Tuning a minibinder against a bacterial DUF3168 protein

The target is a bacterial DUF3168 domain-containing protein. Its site is a largely hydrophobic surface made of beta strands and nearby loops, with both ends of the chain taking part.

Target sequence: MTASDFKLYAYSVPFLCGEQADPCCACAPLRPGRYATEINIHNWQGKPAPLLKRAIPLVLAGAVGGREPAVQAAKTLEALLLPAHNATMDDCCRLTALLLGAPPAGPLPLTAGILEIISTVELNVTAVYTASDGGGAPSIDVQQIVARTLTL

Starting minibinder, 72 residues: SEEEEEDFRLQIRPIEIAVMYFDGEPKEDVERAAEEGIEIYREAARKSPKFAESYRFYIRILERIIARLRAQ

Structure prediction before any mutation:
Amino acid sequence: MTASDFKLYAYSVPFLCGEQADPCCACAPLRPGRYATEINIHNWQGKPAPLLKRAIPLVLAGAVGGREPAVQAAKTLEALLLPAHNATMDDCCRLTALLLGAPPAGPLPLTAGILEIISTVELNVTAVYTASDGGGAPSIDVQQIVARTLTL
Amino acid sequence: SEEEEEDFRLQIRPIEIAVMYFDGEPKEDVERAAEEGIEIYREAARKSPKFAESYRFYIRILERIIARLRAQ
């Protein structure tokens, strides 16, 4: 039999950040509203977890770049060594700063895409999605992100 | 500390090389990165008993990548 396999754990996390204004045009990516995503990464294991993060922006500050047939490639954002039993968060502030190179000066038009998190250590990754149209309490959805394994 | 900073870089690098492999980057580039990594991990394992087990594990991963590239 072959030697034991080496596995990488890959998490593909959709994110939605910023405002979709009332559209002047028929082809808005989302309904009007304000959107936020918080991605929580928890290392529940007893050893440090190296993380590599890549992003695939599909809408960047209102500009649609990843609508079929157009495609977008992953871009390396950063790396992190997450200590055992620690957690970290990638919220919209962090994600848009990494994608745009600086914090935005004012309200950001919609930025949306995929955050890819890759590690040699299996993690607990959850995404919290909030949306508001200004008319009441925001809606909230929480999604557990299942790892995809890459086998060597 | 300097040792901790070096370990951080070394813990990330195998993921970077594996991603190059799965992304389909040119075989010569991936093989070169893996071979360079193996030499670095051999020296690092000798210098740092605390992390040597993880570095030897990374050597096995990089050797696996090279073997797969050469079998293509």
């Amino acid at each position: 039999m072959t030697a034991s396999d080496f596995k990488l754990y890959a998490y593909s996390v959709p994110f939605l950040c910023g405002e979709q204004a009332d559209p002047c045009c028929a082809c808005a990516p989302l309904r009007p509203g304000r959107y936020a995503t918080e991605i929580n990464i928890h290392n529940w294991q007893g050893k440090p977890a190296p993380l590599l993060k890549r992003a695939i922006p599909l809408v960047l500050a209102g500009a649609v770049g990843g609508r079929e047939p157009a495609v977008q490639a992953a871009k390396t954002l950063e790396a992190l060594l997450l200590p055992a039993h620690n957690a970290t968060m990638d919220d919209c502030c962090r994600l848009t700063a990494l994608l745009l190179g600086a914090p935005p000066a004012g309200p950001l038009p919609l930025t949306a895409g995929i955050l890819e998190i890759i590690s040699t250590v299996e993690l607990n990754v959850t995404a919290v999605y909030t949306a508001s149209d200004g008319g009441g309490a925001p809606s909230i959805d929480v999604q557990q992100i299942v790892a995809r394994t890459l086998t060597l | 500390s300097e040792e901790e900073e070096e370990d951080f870089r070394l813990q990330i690098r195998p993921i970077e090389i594996a991603v190059m492999y799965f992304d389909g980057e040119p075989k010569e580039d991936v093989e070169r990165a893996a071979e360079e990594g193996i030499e670095i991990y051999r020296e690092a394992a000798r210098k740092s008993p605390k992390f040597a087990e993880s570095y030897r594990f990374y050597i096995r991963i990089l050797e696996r990548i090279i073997a797969r590239l050469r079998a293509q």

All structures here are predicted, and every binding outcome is computed from the modelled interface, not measured.

Two binder helices face the target. On helix 1, F8, I12, I15 and V19 cover a patch that includes target P50, L52, A79 and I118, while binder F22 reaches target L8, L150 and L152. Helix 3 lies against target F6 and L152. Each candidate is a mutation of the best design so far.

V19D is predicted to be highly unfavorable for binding. Binder V19, on helix 1, rests against target I118, and with aspartate there the binder can no longer be placed with confidence. The likely problem is the cost of pulling a charged group out of water and setting it beside a hydrophobic side chain. Valine stays.

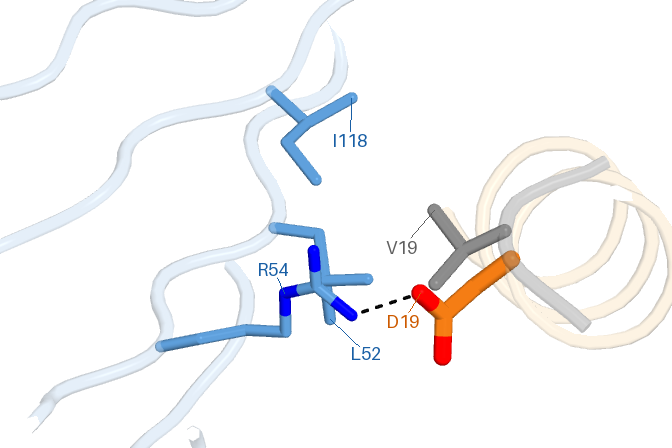
V19D near target L52, R54 and I118, with the old side chain in gray, the new one in orange and target residues in blue. In every panel, a dashed line is a polar contact in that particular model; only those that persist from model to model count as bonds in the text.

Compared with the best design so far, I15F is predicted to be the weaker binder. On helix 1, I15 nestles among target P50, L52, I118, S119 and T120. Phenylalanine reaches target L8 but gives up I118 and S119, suggesting that a broad, flat ring fits here less well than a branched chain.

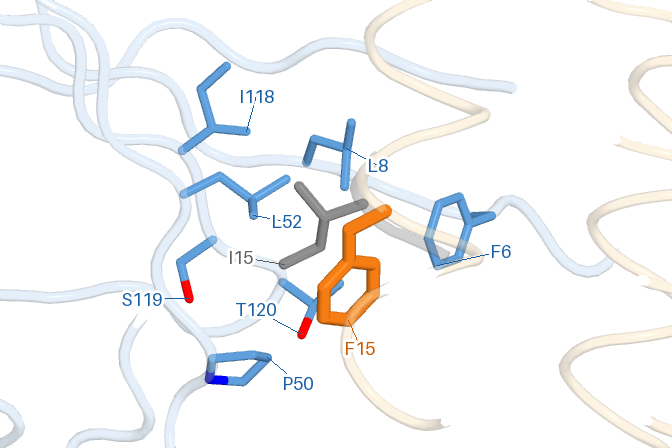
I15F among target L8, P50, L52, I118, S119 and T120.

The computed binding outlook for V19A is likely neutral. Alanine loosens valine's contact with target I118, only grazing that residue, L52 and R54. Since so little seems to depend on that packing, aspartate's penalty probably came from its charge. A tie is not carried forward, so the starting design stands.

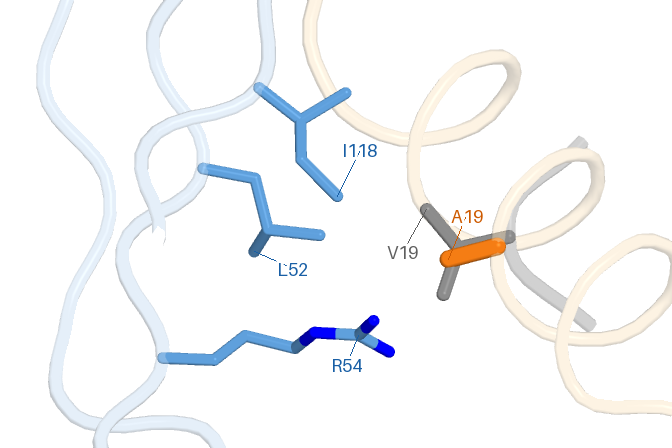
V19A beside target L52, R54 and I118.

I61T is predicted to be favorable for binding. Both side chains touch target F6 from helix 3, but the surroundings change: binder P14 and Y58 now meet F6 too, and binder F57 reaches target D5, although binder E16 leaves target L52. The smaller threonine may let both helices settle around the phenylalanine ring. This becomes the best design so far.

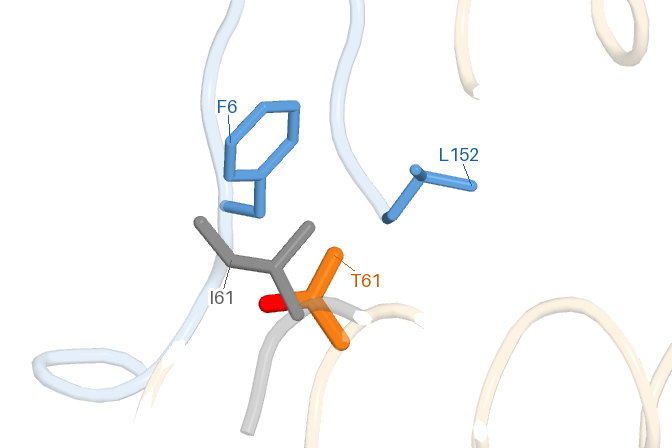
I61T with target F6 and L152.

Against this new design, R64K is expected to bind about equally well. On helix 3, R64 lies against target L152 and hydrogen bonds to its backbone. Lysine does both and adds a salt bridge to target D5, perhaps too exposed to water to bring a net gain. Arginine stays.

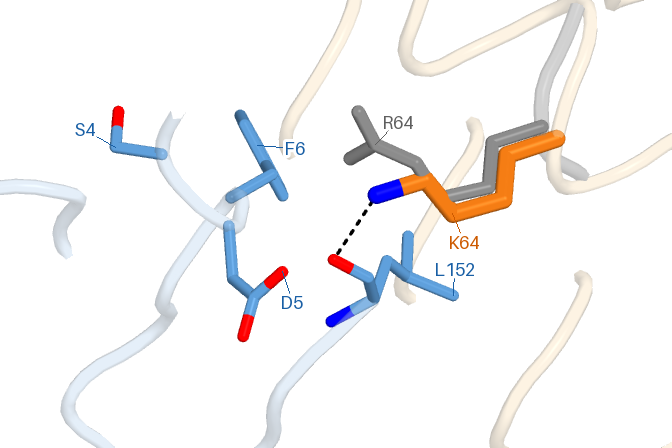
R64K with target S4, D5, F6 and L152.

For I65F, the modelled binding outlook is likely negative. This helix 3 position touches target L152 either way, but binder I15, V19 and F57 lose their respective contacts with target L8, I118 and D5. The bulkier ring may nudge the binder out of position across the site.

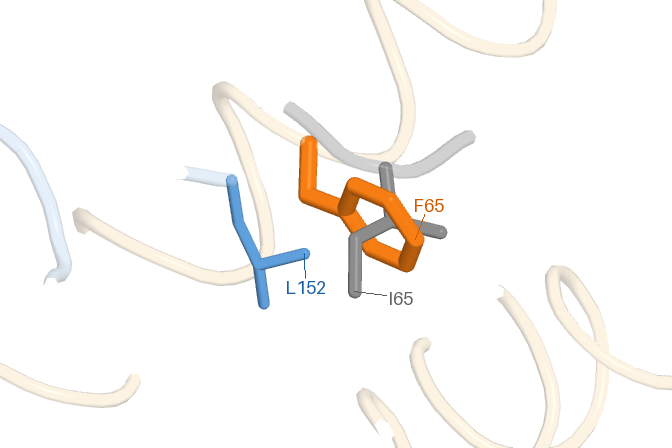
I65F next to target L152.

P26D is expected to be neutral for binding. The position sits in a binder loop, where neither proline nor aspartate makes lasting contact with the target. Binder R64 gains a hydrogen bond to the backbone of target S4, without a clear benefit, and the mutation is left behind.

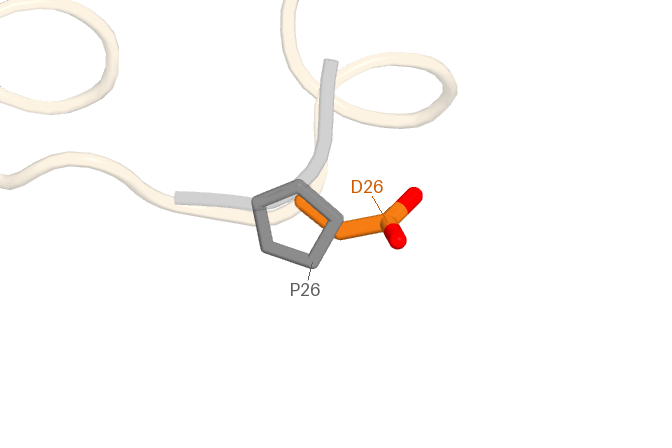
P26D, with no target residue close enough to be drawn.

The I15A candidate is predicted to be a weaker binder than the best design so far. Isoleucine here spans target L8, P50, L52 and I118 through T120, whereas alanine only skims the surface. Binder Q11, E16 and A18 pick up contacts, but these apparently cannot replace a side chain that fills the space.

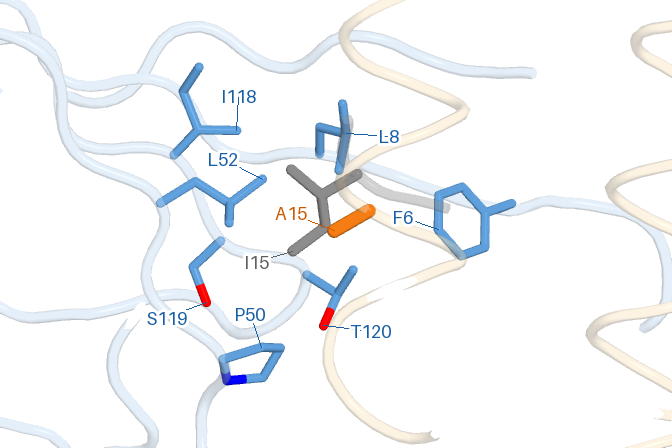
I15A among target F6, L8, P50, L52, I118 and T120.

I12E has a negative predicted binding outlook. On helix 1, I12 sits against target P50 and A79, and glutamate keeps only A79. Neither target side chain can pair with a carboxylate, so the mutation plausibly trades useful nonpolar packing for an unsatisfied charge.

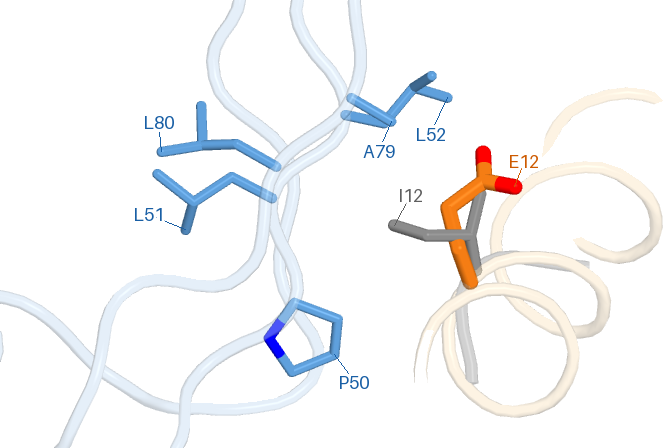
I12E near target P50, L51, L52, A79 and L80.

R64P is predicted to be strongly unfavorable for binding. Proline still touches target L152 and reaches A3, but arginine's hydrogen bond to the L152 backbone is gone. Binder Q11, P14 and F57 also lose contacts. Proline lacks the backbone NH that a helix relies on, so distortion of helix 3 may compound the loss.

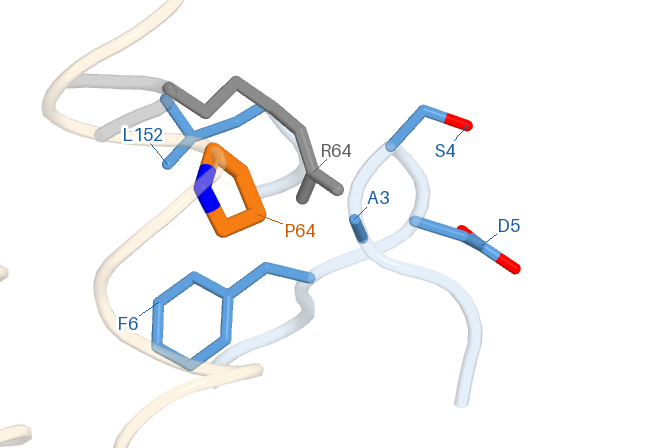
R64P with target A3, S4, D5, F6 and L152.

Next to the best design so far, Q11G is expected to be the weaker binder. Glutamine on helix 1 leans on target P50, while glycine makes no consistent contact. Binder I15 also parts from target S119, and binder Y58 from target F6. Both the missing side chain and glycine's tendency to loosen helices could contribute.

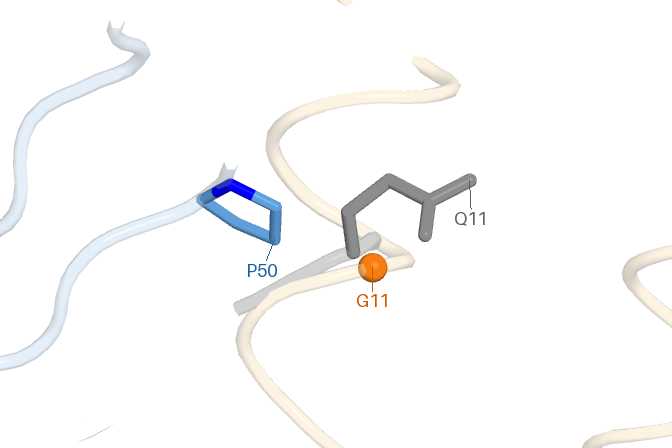
Q11G beside target P50.

The computed binding outlook for P14M is likely positive. Methionine keeps proline's contact with target F6, and binder F22 gains target T151, though binder I15 loses target I118 and S119. A flexible hydrophobic chain may fit the ring better, and removing proline may steady helix 1, but the contacts alone do not settle the cause. P14M joins I61T in the best design so far.

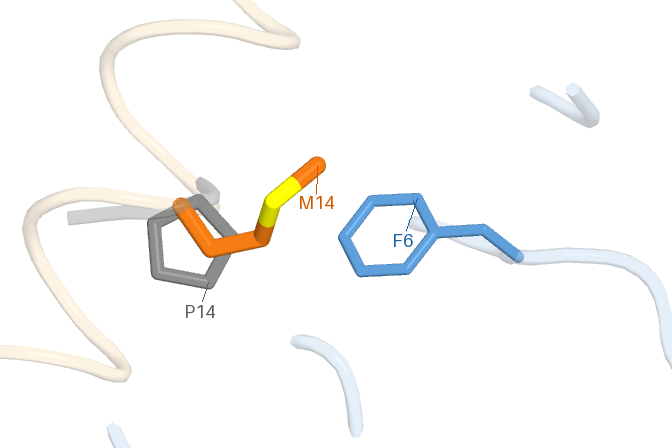
P14M beside target F6.

E16F is modelled as neutral for binding. In the updated design, E16 on helix 1 again rests on target L52, while phenylalanine only brushes L52 and T76. Extra hydrophobic surface seems to offer little unless it fits closely, and glutamate stays.

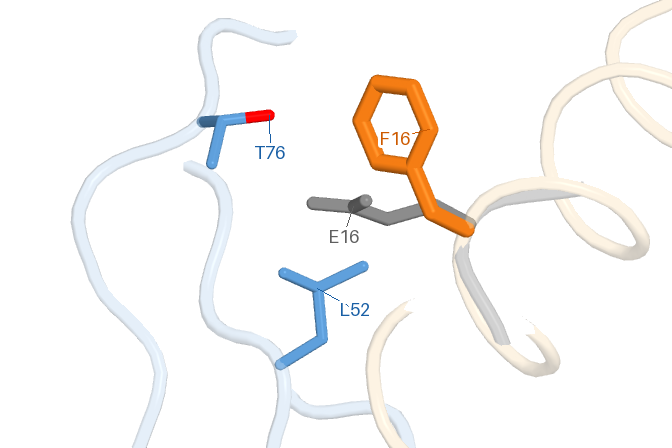
E16F near target L52 and T76.

R64K, now tested with M14 present, is predicted to bind about as well as the best design so far. Lysine again preserves the packing and backbone hydrogen bond at target L152 and adds a salt bridge to target D5. Either long, positive side chain appears able to serve, and arginine is retained.

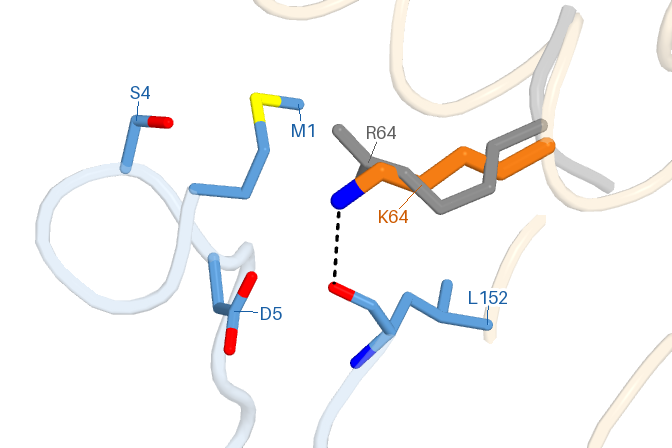
R64K with target M1, S4, D5 and L152.

For I15K, the modelled binding outlook is likely negative. Lysine keeps isoleucine's contacts with target P50, L52 and T120, adds S119 and hydrogen bonds to T120, but loses L8. The new bond probably does not repay the cost of placing a charge in these mostly nonpolar surroundings.

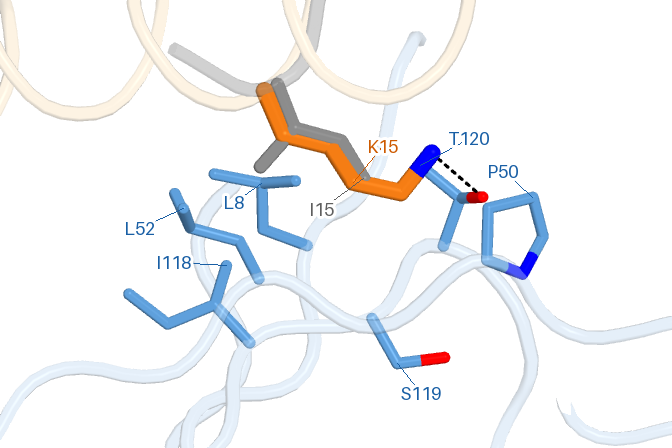
I15K among target L8, P50, L52, S119 and T120.

A18V is predicted to be neutral for binding. Alanine on helix 1 scarcely reaches target F6, L8 and L152, and valine sits firmly against them. Binder I15 regains target I118, but binder F22 loses target L8 and T151. The gains and losses may cancel, and alanine stays.

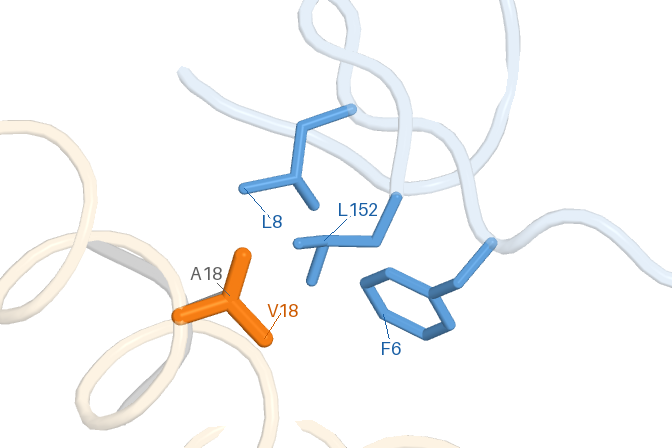
A18V with target F6, L8 and L152.

I12M is expected to be about as good a binder as the best design so far, and is not kept. Methionine holds isoleucine's contacts with target P50 and A79 and extends to L51 and L52. Taken with I12E, this suggests that nonpolar character matters more here than extra reach.

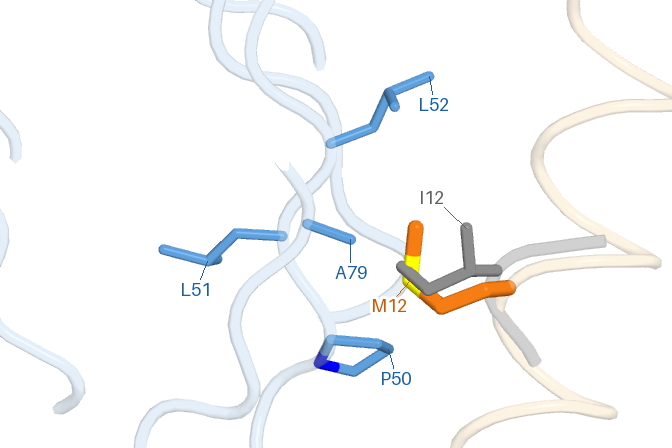
I12M near target P50, L51, L52 and A79.

R68M has a neutral predicted binding outlook. Arginine on helix 3 lies against target L152, which methionine only grazes. That contact seems dispensable, perhaps because other binder residues already surround the leucine. Arginine remains.

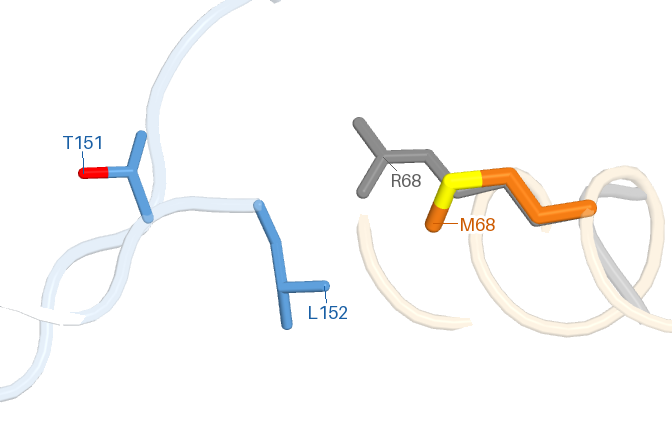
R68M beside target T151 and L152.

F57N is expected to be neutral for binding. Phenylalanine on helix 3 covers target S4, D5 and F6, whereas asparagine just brushes S4, and binder F22 loses target T151. The contacts do not explain why this costs so little. Phenylalanine stays.

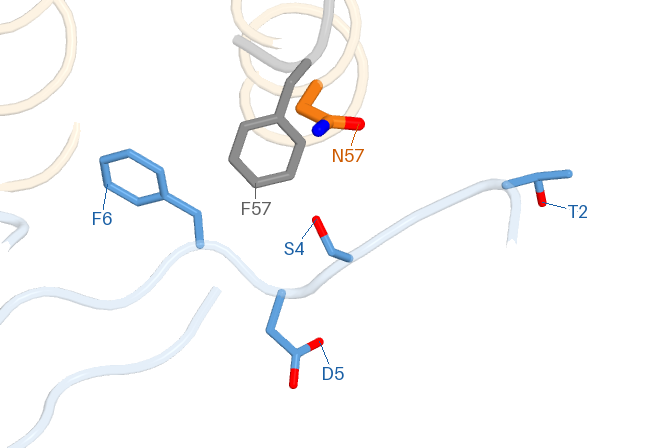
F57N near target T2, S4, D5 and F6.

The best design overall is I61T+P14M. Its interface is modelled with confidence, and it is predicted to be a far better binder than the starting design.

Final sequence: SEEEEEDFRLQIRMIEIAVMYFDGEPKEDVERAAEEGIEIYREAARKSPKFAESYRFYIRTLERIIARLRAQ

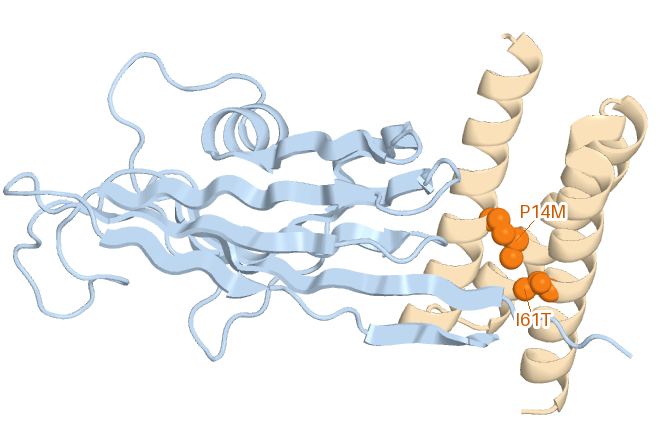
The final complex, with the target in pale blue, the binder in pale orange and the side chains changed by I61T+P14M as orange spheres.

The predictions favor a binder that lays a closely fitting nonpolar helix face across the target's strands. Binder position 15, among target L8, P50, L52 and T120, prefers isoleucine to a tiny, aromatic or positively charged replacement. Binder position 12 accepts isoleucine or methionine, 19 accepts valine or alanine, and 11 does better with glutamine than glycine. Binder F8, Y21 and F22 add aromatic packing, and binder D23 forms a salt bridge with target R54, though none of these was varied.

Around target F6, the predictions favor methionine over proline at binder position 14 and threonine over isoleucine at 61. At target L152, they favor arginine or lysine at binder position 64, hydrogen bonding to the target's backbone, with isoleucine at 65. The things to avoid are acidic residues at binder positions 12 and 19, lysine or alanine at 15, phenylalanine at 15 and 65, and helix-disrupting residues at 11, 14 and 64. An added contact does not by itself improve predicted binding, so judge each side chain by how the whole interface fits around it.